# Refining a minibinder against an RlpA-like protein

The target is an RlpA-like protein double-psi beta-barrel domain-containing protein from Dothideomycetes.

Target sequence: MQFLAIATLFGLAVATPMVEKRGPTHNGIATYYTQNGNAGSCGEYHNDGDYIVAISQQKPFTYNAHCGQTVTIKNTGGGGGDNHGVGRTINARVVDTCPECDPNHLDLSTGAFKALAGELQPLGQFNIEWHLN

Starting binder: NKLREFFEKLKRFFRSPHSREEIKEEFKFFEREYLRIVRELPDRTARAFKQFFNDFERLIQKVDILPPDLFEREFKNFEKYVEEQAEEILRQ

Predicted starting complex, target first:
Amino acid sequence: MQFLAIATLFGLAVATPMVEKRGPTHNGIATYYTQNGNAGSCGEYHNDGDYIVAISQQKPFTYNAHCGQTVTIKNTGGGGGDNHGVGRTINARVVDTCPECDPNHLDLSTGAFKALAGELQPLGQFNIEWHLN
Amino acid sequence: NKLREFFEKLKRFFRSPHSREEIKEEFKFFEREYLRIVRELPDRTARAFKQFFNDFERLIQKVDILPPDLFEREFKNFEKYVEEQAEEILRQ
Repeated sequence: MQFLAIATLFGLAVATPMVEKRGPTHNGIATYYTQNGNAGSCGEYHNDGDYIVAISQQKPFTYNAHCGQTVTIKNTGGGGGDNHGVGRTINARVVDTCPECDPNHLDLSTGAFKALAGELQPLGQFNIEWHLN
Repeated sequence: NKLREFFEKLKRFFRSPHSREEIKEEFKFFEREYLRIVRELPDRTARAFKQFFNDFERLIQKVDILPPDLFEREFKNFEKYVEEQAEEILRQ
């Protein structure tokens, strides 16, 4: 009986593998930027109204390793003023690198920032939860 | 050479304390120098230097937007990037 119970307990430890199609969740901040008519580090020109981001190059990220990946971004509140978009979620595309950003910080196009939070100023920044897809 | 002098001045700028207004004034100086130097560079080096300067411009745009503590952190992160990029671009 105890010998079979030991084997049964080992057999009951079934972990079903989860195939994750998205990266881990990050909690950080959003800021905004404009391309000012320049290509980003991925070599593409975009309108500032497009839903695009610059991602950190600090670990776990790497310079230009994420070009073309989509990112799902949720407004989790905070910021310095009128955050009209708490709870909103968008998808955006990584098209640039932000060397000044900490790992969990995304620098958003003005279009992406407005979509998530309503207005650029006086808000300036807000809290986000995000993941690469 | 002018590119080496540019980066030596830029490293000194990042290592020193600055007011918000000083940062904006110093950026105007570096922008003028960038425009003069980039015209004289071989194509590959010019592209790398332009991409670096676009990153620098993006940082400076935030000086009036971010809380001072957050801007100071980004400024410090960028100082490390200046040293890395100076070495990379000058090696070309």

All structures here are predicted, and each outcome is computed from the modelled interface rather than measured.

## Serine in place of Leu59

This mutation is expected to hurt badly. Leu59, on the binder's third helix, rests against target Glu100, whereas the serine variant has no reliable binding mode. A small polar side chain probably cannot supply the packing needed here.

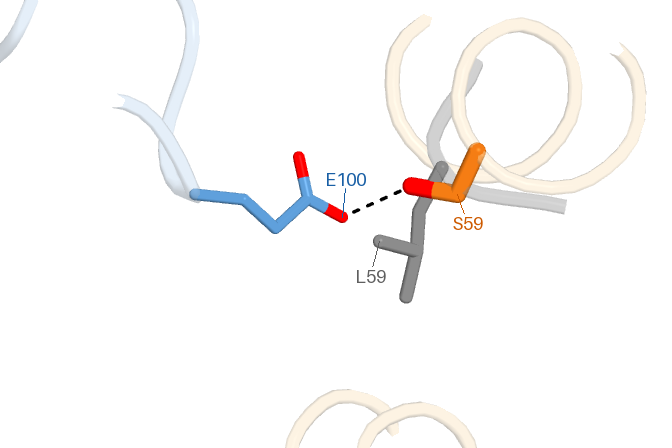
Serine (orange) in place of binder Leu59 (gray), beside target Glu100 (blue). Only one of the repeated predictions is pictured each time, with dashes for its possible hydrogen bonds; some don't hold up in repeat predictions, and the text doesn't count them.

## Valine in place of Leu66, alanine in place of Asn77

The pair brings a large predicted loss. Leu66, in a binder loop, touches target Thr31, while Asn77, on the fourth helix, hydrogen-bonds to the target's Asp102 and Glu100 backbone. The variant cannot be placed with confidence, and either mutation could be responsible.

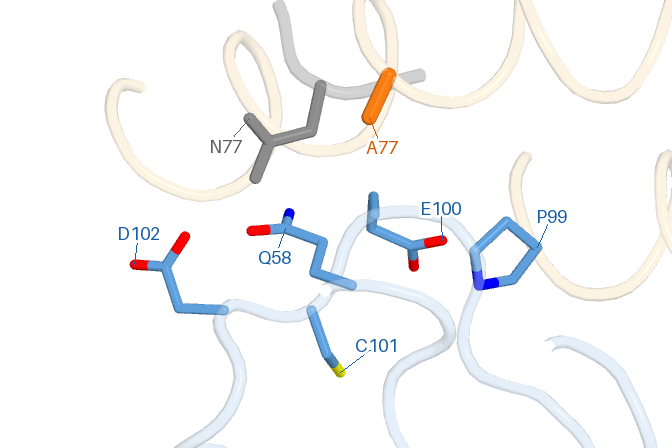
Alanine in place of Asn77, near target Gln58, Glu100 and Asp102.

## Valine in place of Arg58

Valine is predicted to be very harmful. From the third helix, Arg58 lies against target Tyr33, forms salt bridges with target Asp96 and Glu100, and hydrogen-bonds to the target's Thr97 backbone. With valine the binder's placement becomes uncertain, plausibly because both reach and positive charge are gone.

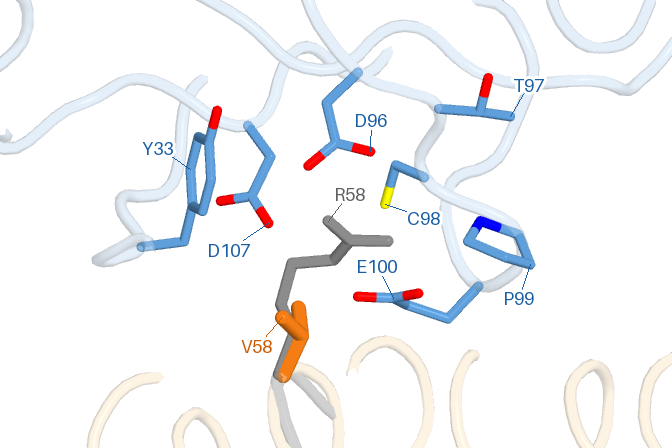
Valine in place of Arg58, overlaid on the baseline pose near target Tyr33, Asp96 and Glu100.

## Arginine in place of Phe78

This trial ends in a large predicted loss. Phe78, on the fourth helix, packs against target Pro99 and Glu100, which arginine only grazes. Binder Lys50 also loses its hydrogen bond to target Asn38. Despite the nearby acid, this position seems to need nonpolar packing more than positive charge.

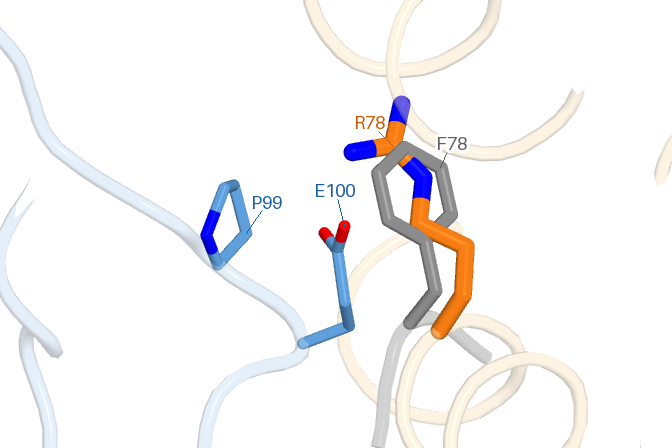
Arginine in place of Phe78, beside target Pro99 and Glu100.

## Proline in place of Phe78

Proline is also expected to hurt severely. The ring that meets target Pro99 and Glu100 is gone, and no convincing complex emerges. Lacking a backbone amide hydrogen, proline may also distort the helix.

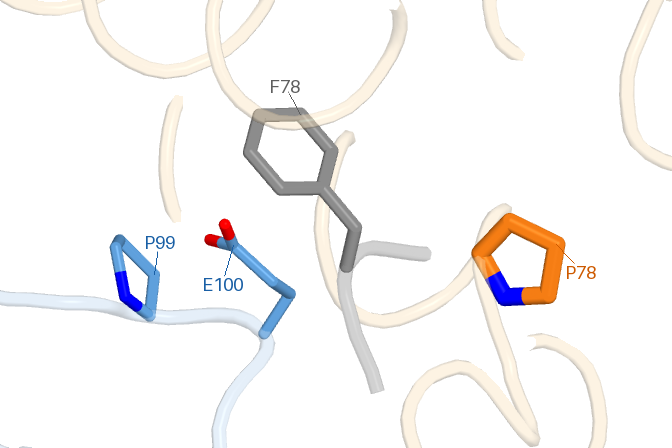
Proline in place of Phe78, overlaid on the baseline pose beside target Pro99 and Glu100.

## Isoleucine in place of Arg58

Isoleucine gives a large predicted loss. Like valine, it leaves the binder without a dependable pose. Its extra carbon apparently cannot make up for the salt bridges to target Asp96 and Glu100.

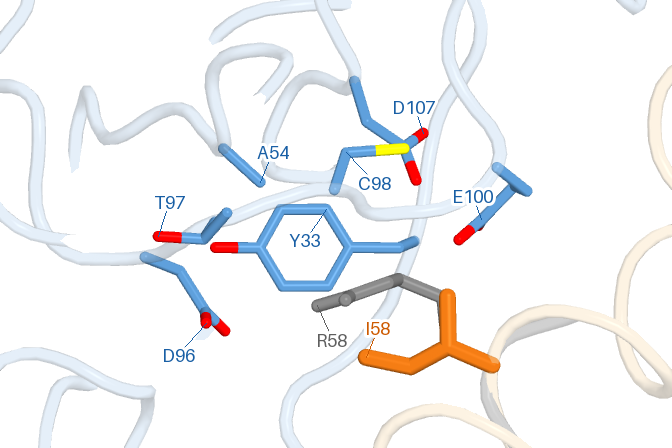
Isoleucine in place of Arg58, overlaid on the baseline pose near target Tyr33, Asp96 and Glu100.

## Methionine in place of Ile65, asparagine in place of Arg73

Together these are predicted to be harmful. At the end of the third helix, methionine keeps isoleucine's contact with target Tyr32 and adds target Thr31. On the fourth, asparagine trades a salt bridge to target Asp102 for a hydrogen bond, and binder Leu70 leaves target Ile29. The two mutations' effects cannot be separated.

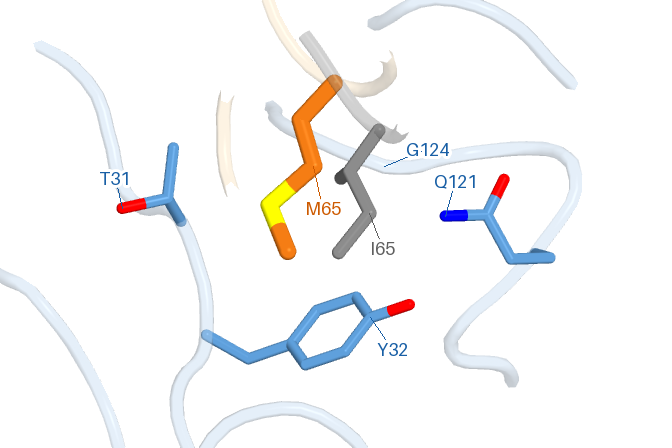
Methionine in place of Ile65, near target Thr31 and Tyr32.

## Histidine in place of Asp55

Histidine is expected to help, and it joins the baseline. Asp55, on the third helix, holds a negative charge close to target Asp96. Histidine keeps the packing against target Pro99 and adds a hydrogen bond to target Tyr63. Relief from charge repulsion is a likely reason for the gain.

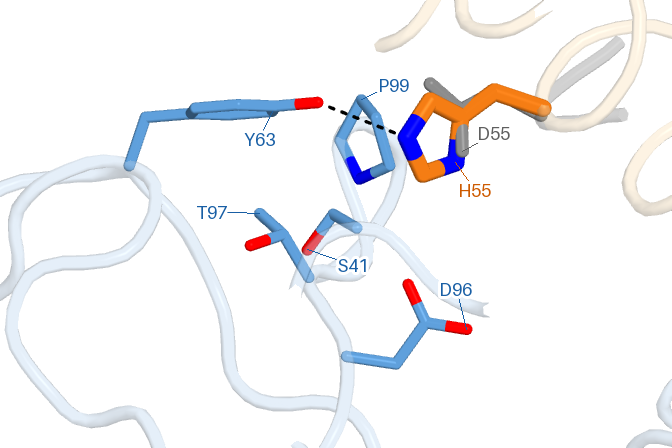
Histidine in place of Asp55, among target Tyr63, Asp96 and Pro99.

## Leucine in place of Tyr81

Against the new baseline, leucine is predicted to be very harmful. Tyr81, on the fourth helix, spans target Gln57 and Pro99, but leucine reaches only the proline, which binder Phe78 now stops contacting. Leucine may be too short to support this patch.

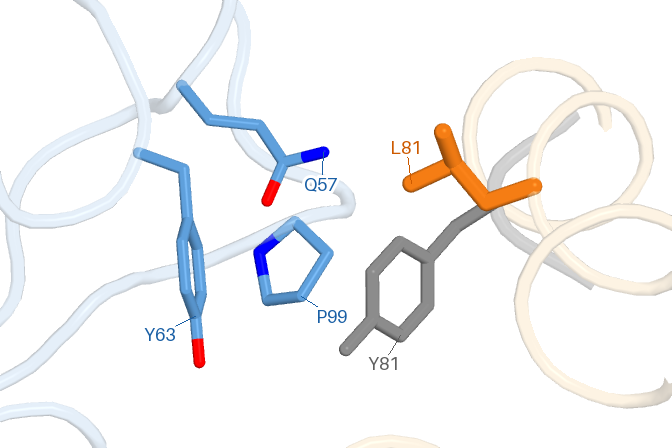
Leucine in place of Tyr81, near target Gln57, Tyr63 and Pro99.

## Serine in place of Asn77

Serine is predicted to be harmless but no better, so it is not kept. It still touches target Glu100, and a hydrogen bond to target Gln58 replaces those to the target's Asp102 and Glu100 backbone. The binder shifts, and new contacts may offset the lost ones.

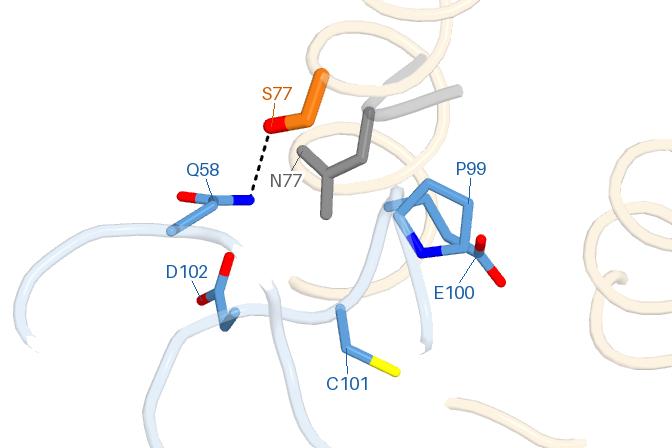
Serine in place of Asn77, near target Gln58, Glu100 and Asp102.

## Tyrosines in place of Arg58 and Glu74

The two tyrosines produce a large predicted loss. Binder Tyr58 meets target Tyr33 and Gln35 but gives up the salt bridge to target Asp96. On the fourth helix, Tyr74 removes a negative charge near target Glu100 and hydrogen-bonds to target His105. Earlier trials make losing Arg58 the likelier cause, though this pair cannot prove it.

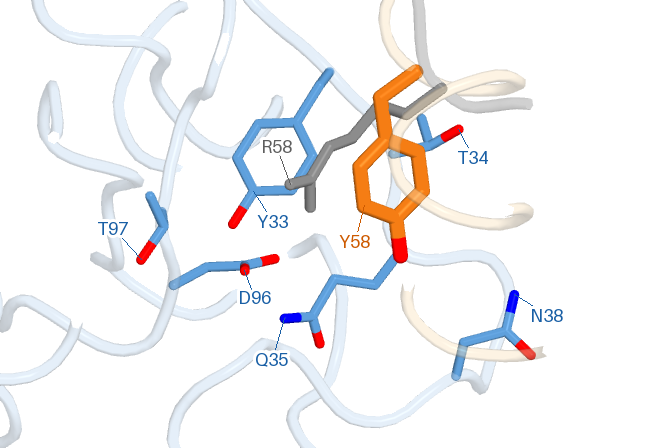
Tyrosine in place of Arg58, near target Tyr33, Gln35 and Asp96.

## Aspartate in place of Asn77

Aspartate is expected to hurt. It hydrogen-bonds to target Gln58 and abandons asparagine's contacts with target Glu100 and Asp102. Since neutral serine makes a similar hydrogen-bond exchange at no cost, repulsion from those two acids is a plausible explanation.

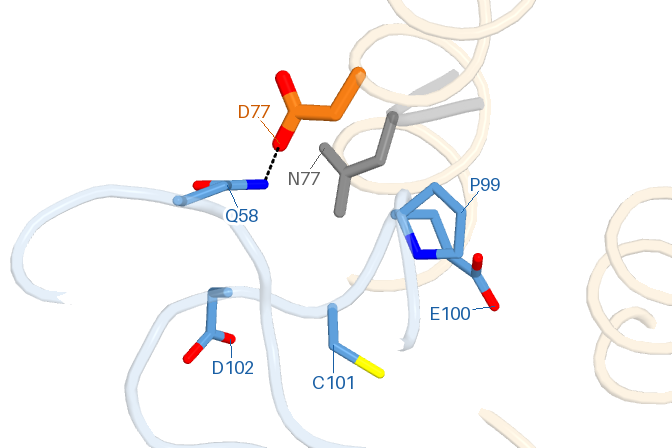
Aspartate in place of Asn77, near target Gln58, Glu100 and Asp102.

## Threonine in place of His55, aspartate in place of Asn77

This combination is predicted to be very harmful. Aspartate again bonds to target Gln58, while threonine stays against target Pro99 but lacks histidine's bond to target Tyr63. The loss exceeds that from aspartate alone, suggesting that histidine offers more than the absence of negative charge.

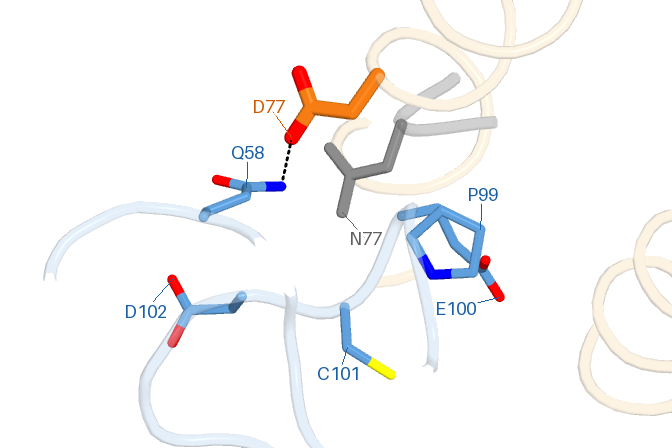
Aspartate in place of Asn77 in the double mutant, near target Gln58, Glu100 and Asp102.

## Arginine in place of Tyr81

Arginine is expected to make little difference, and the baseline keeps tyrosine. Both side chains contact target Gln57 and Pro99. Set beside the leucine trial, this suggests that reach matters more here than an aromatic ring.

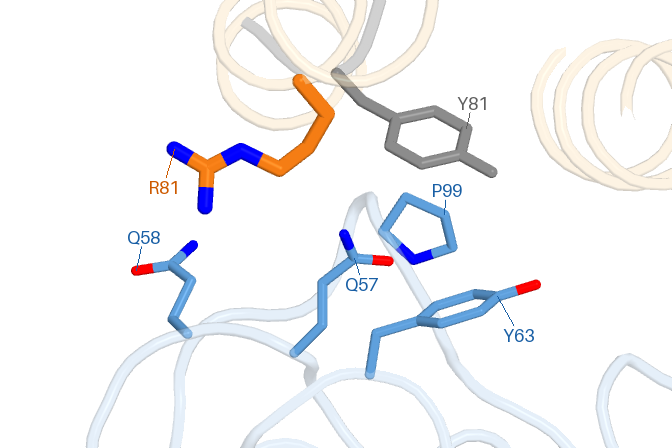
Arginine in place of Tyr81, near target Gln57 and Pro99.

## Leucine in place of Arg73

This mutation is predicted to be neutral and is not carried forward. Leucine only brushes target Asp102, so arginine's salt bridge to it appears dispensable. A hydrogen bond gained between binder Asn54 and target Asn38 may compensate.

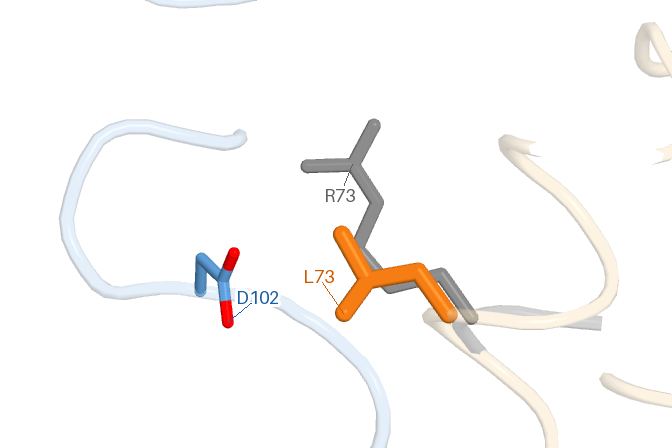
Leucine in place of Arg73, beside target Asp102.

## Phenylalanine in place of Leu59

Phenylalanine yields a predicted gain and enters the baseline. Like leucine, it lies against target Glu100, but binder Lys62 now also settles against target Thr31 and His105. Several hydrogen bonds disappear elsewhere, so better packing around the larger side chain may outweigh them.

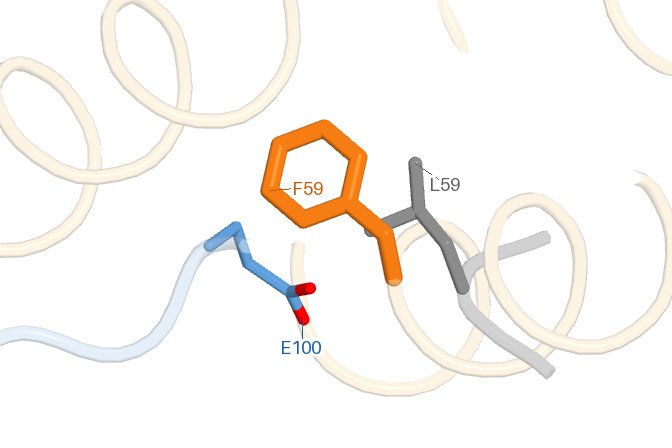
Phenylalanine in place of Leu59, beside target Glu100.

## Valine in place of Thr45, leucine in place of Phe59

These mutations are expected to hurt greatly. Neither threonine nor valine at position 45, on the third helix, makes lasting contact with the target. Leucine still meets target Glu100, but binder Lys62 loses its packing against target Thr31, His105 and Asp107. This fits a supporting role for Phe59, although valine may contribute to the loss.

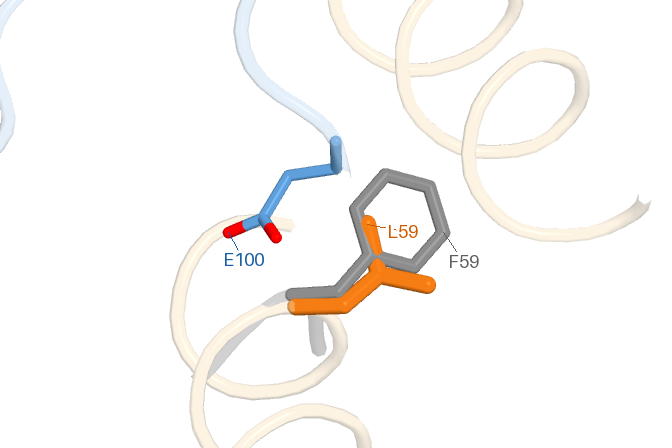
Leucine in place of Phe59, beside target Glu100.

## Tryptophan in place of Lys62, serine in place of Glu84

The result is a large predicted loss. On the third helix, tryptophan touches more of the target than lysine does but forfeits the salt bridges to target Glu100 and Asp107. On the fourth, serine removes only a faint contact with target Gln57. The missing positive charge is the likelier cause, though it is not tested alone.

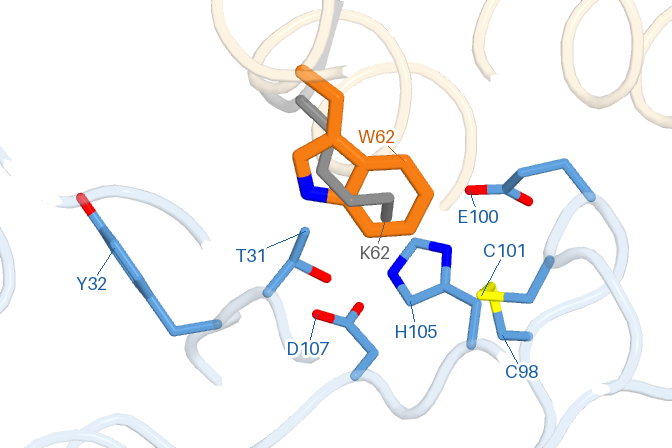
Tryptophan in place of Lys62, among target Thr31, Glu100, His105 and Asp107.

## Leucine in place of Gln51, valine in place of Ile65

The pair is predicted to be helpful, and both mutations are kept. Gln51, on the third helix, hardly reaches target Ala39, whereas leucine sits against target Gly40 and Ser41. Valine retains the contacts with target Gly124 and Gln125 but releases target Thr31. Binder His55 gains hydrogen bonds to the target's Asp96 and Thr97 backbone. The helix may seat better, but neither mutation can be credited alone.

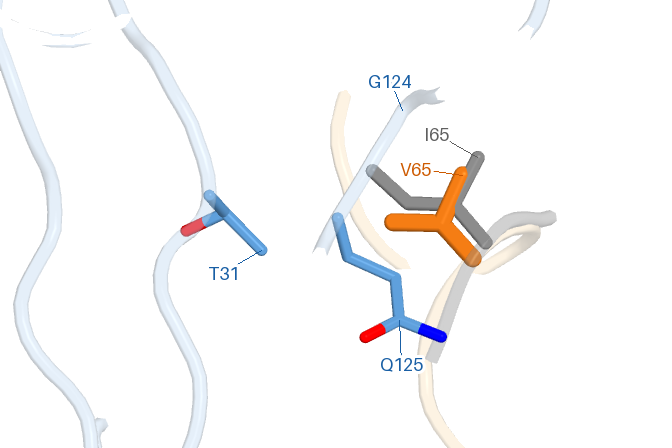
Valine in place of Ile65, near target Thr31, Gly124 and Gln125.

## The design with Leu51, His55, Phe59 and Val65

The best design carries these four mutations, giving a large predicted gain over the start and a confidently modelled interface.

Final binder: NKLREFFEKLKRFFRSPHSREEIKEEFKFFEREYLRIVRELPDRTARAFKLFFNHFERFIQKVDVLPPDLFEREFKNFEKYVEEQAEEILRQ

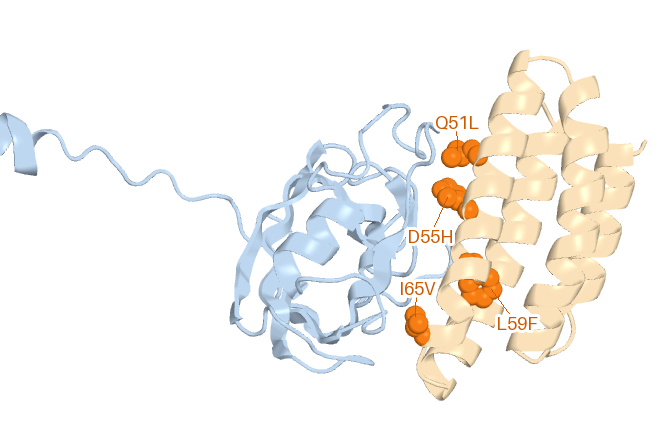
The final complex, with the target pale blue, the binder pale orange and the mutated side chains as orange spheres.

## What this target wants from a binder

The predictions favor a binder whose third and fourth helices meet an acidic surface with well-placed positive charge and close packing. Binder Arg58 pairs with target Asp96, and binder Lys62 with target Glu100 and Asp107. Phenylalanines at binder positions 59 and 78 rest against target Glu100. Beside target Pro99, histidine is favored at binder position 55, and a long side chain, tyrosine or arginine, at 81. Binder Leu51 and Val65 are favored as a pair, while position 73 tolerates leucine and 77 tolerates serine.

The predictions argue against aspartate at binder positions 55 and 77, shorter side chains at 58, 59 and 81, and arginine or proline at 78. They also caution against exchanging Arg58 or Lys62 for an aromatic residue, even one that touches more of the target.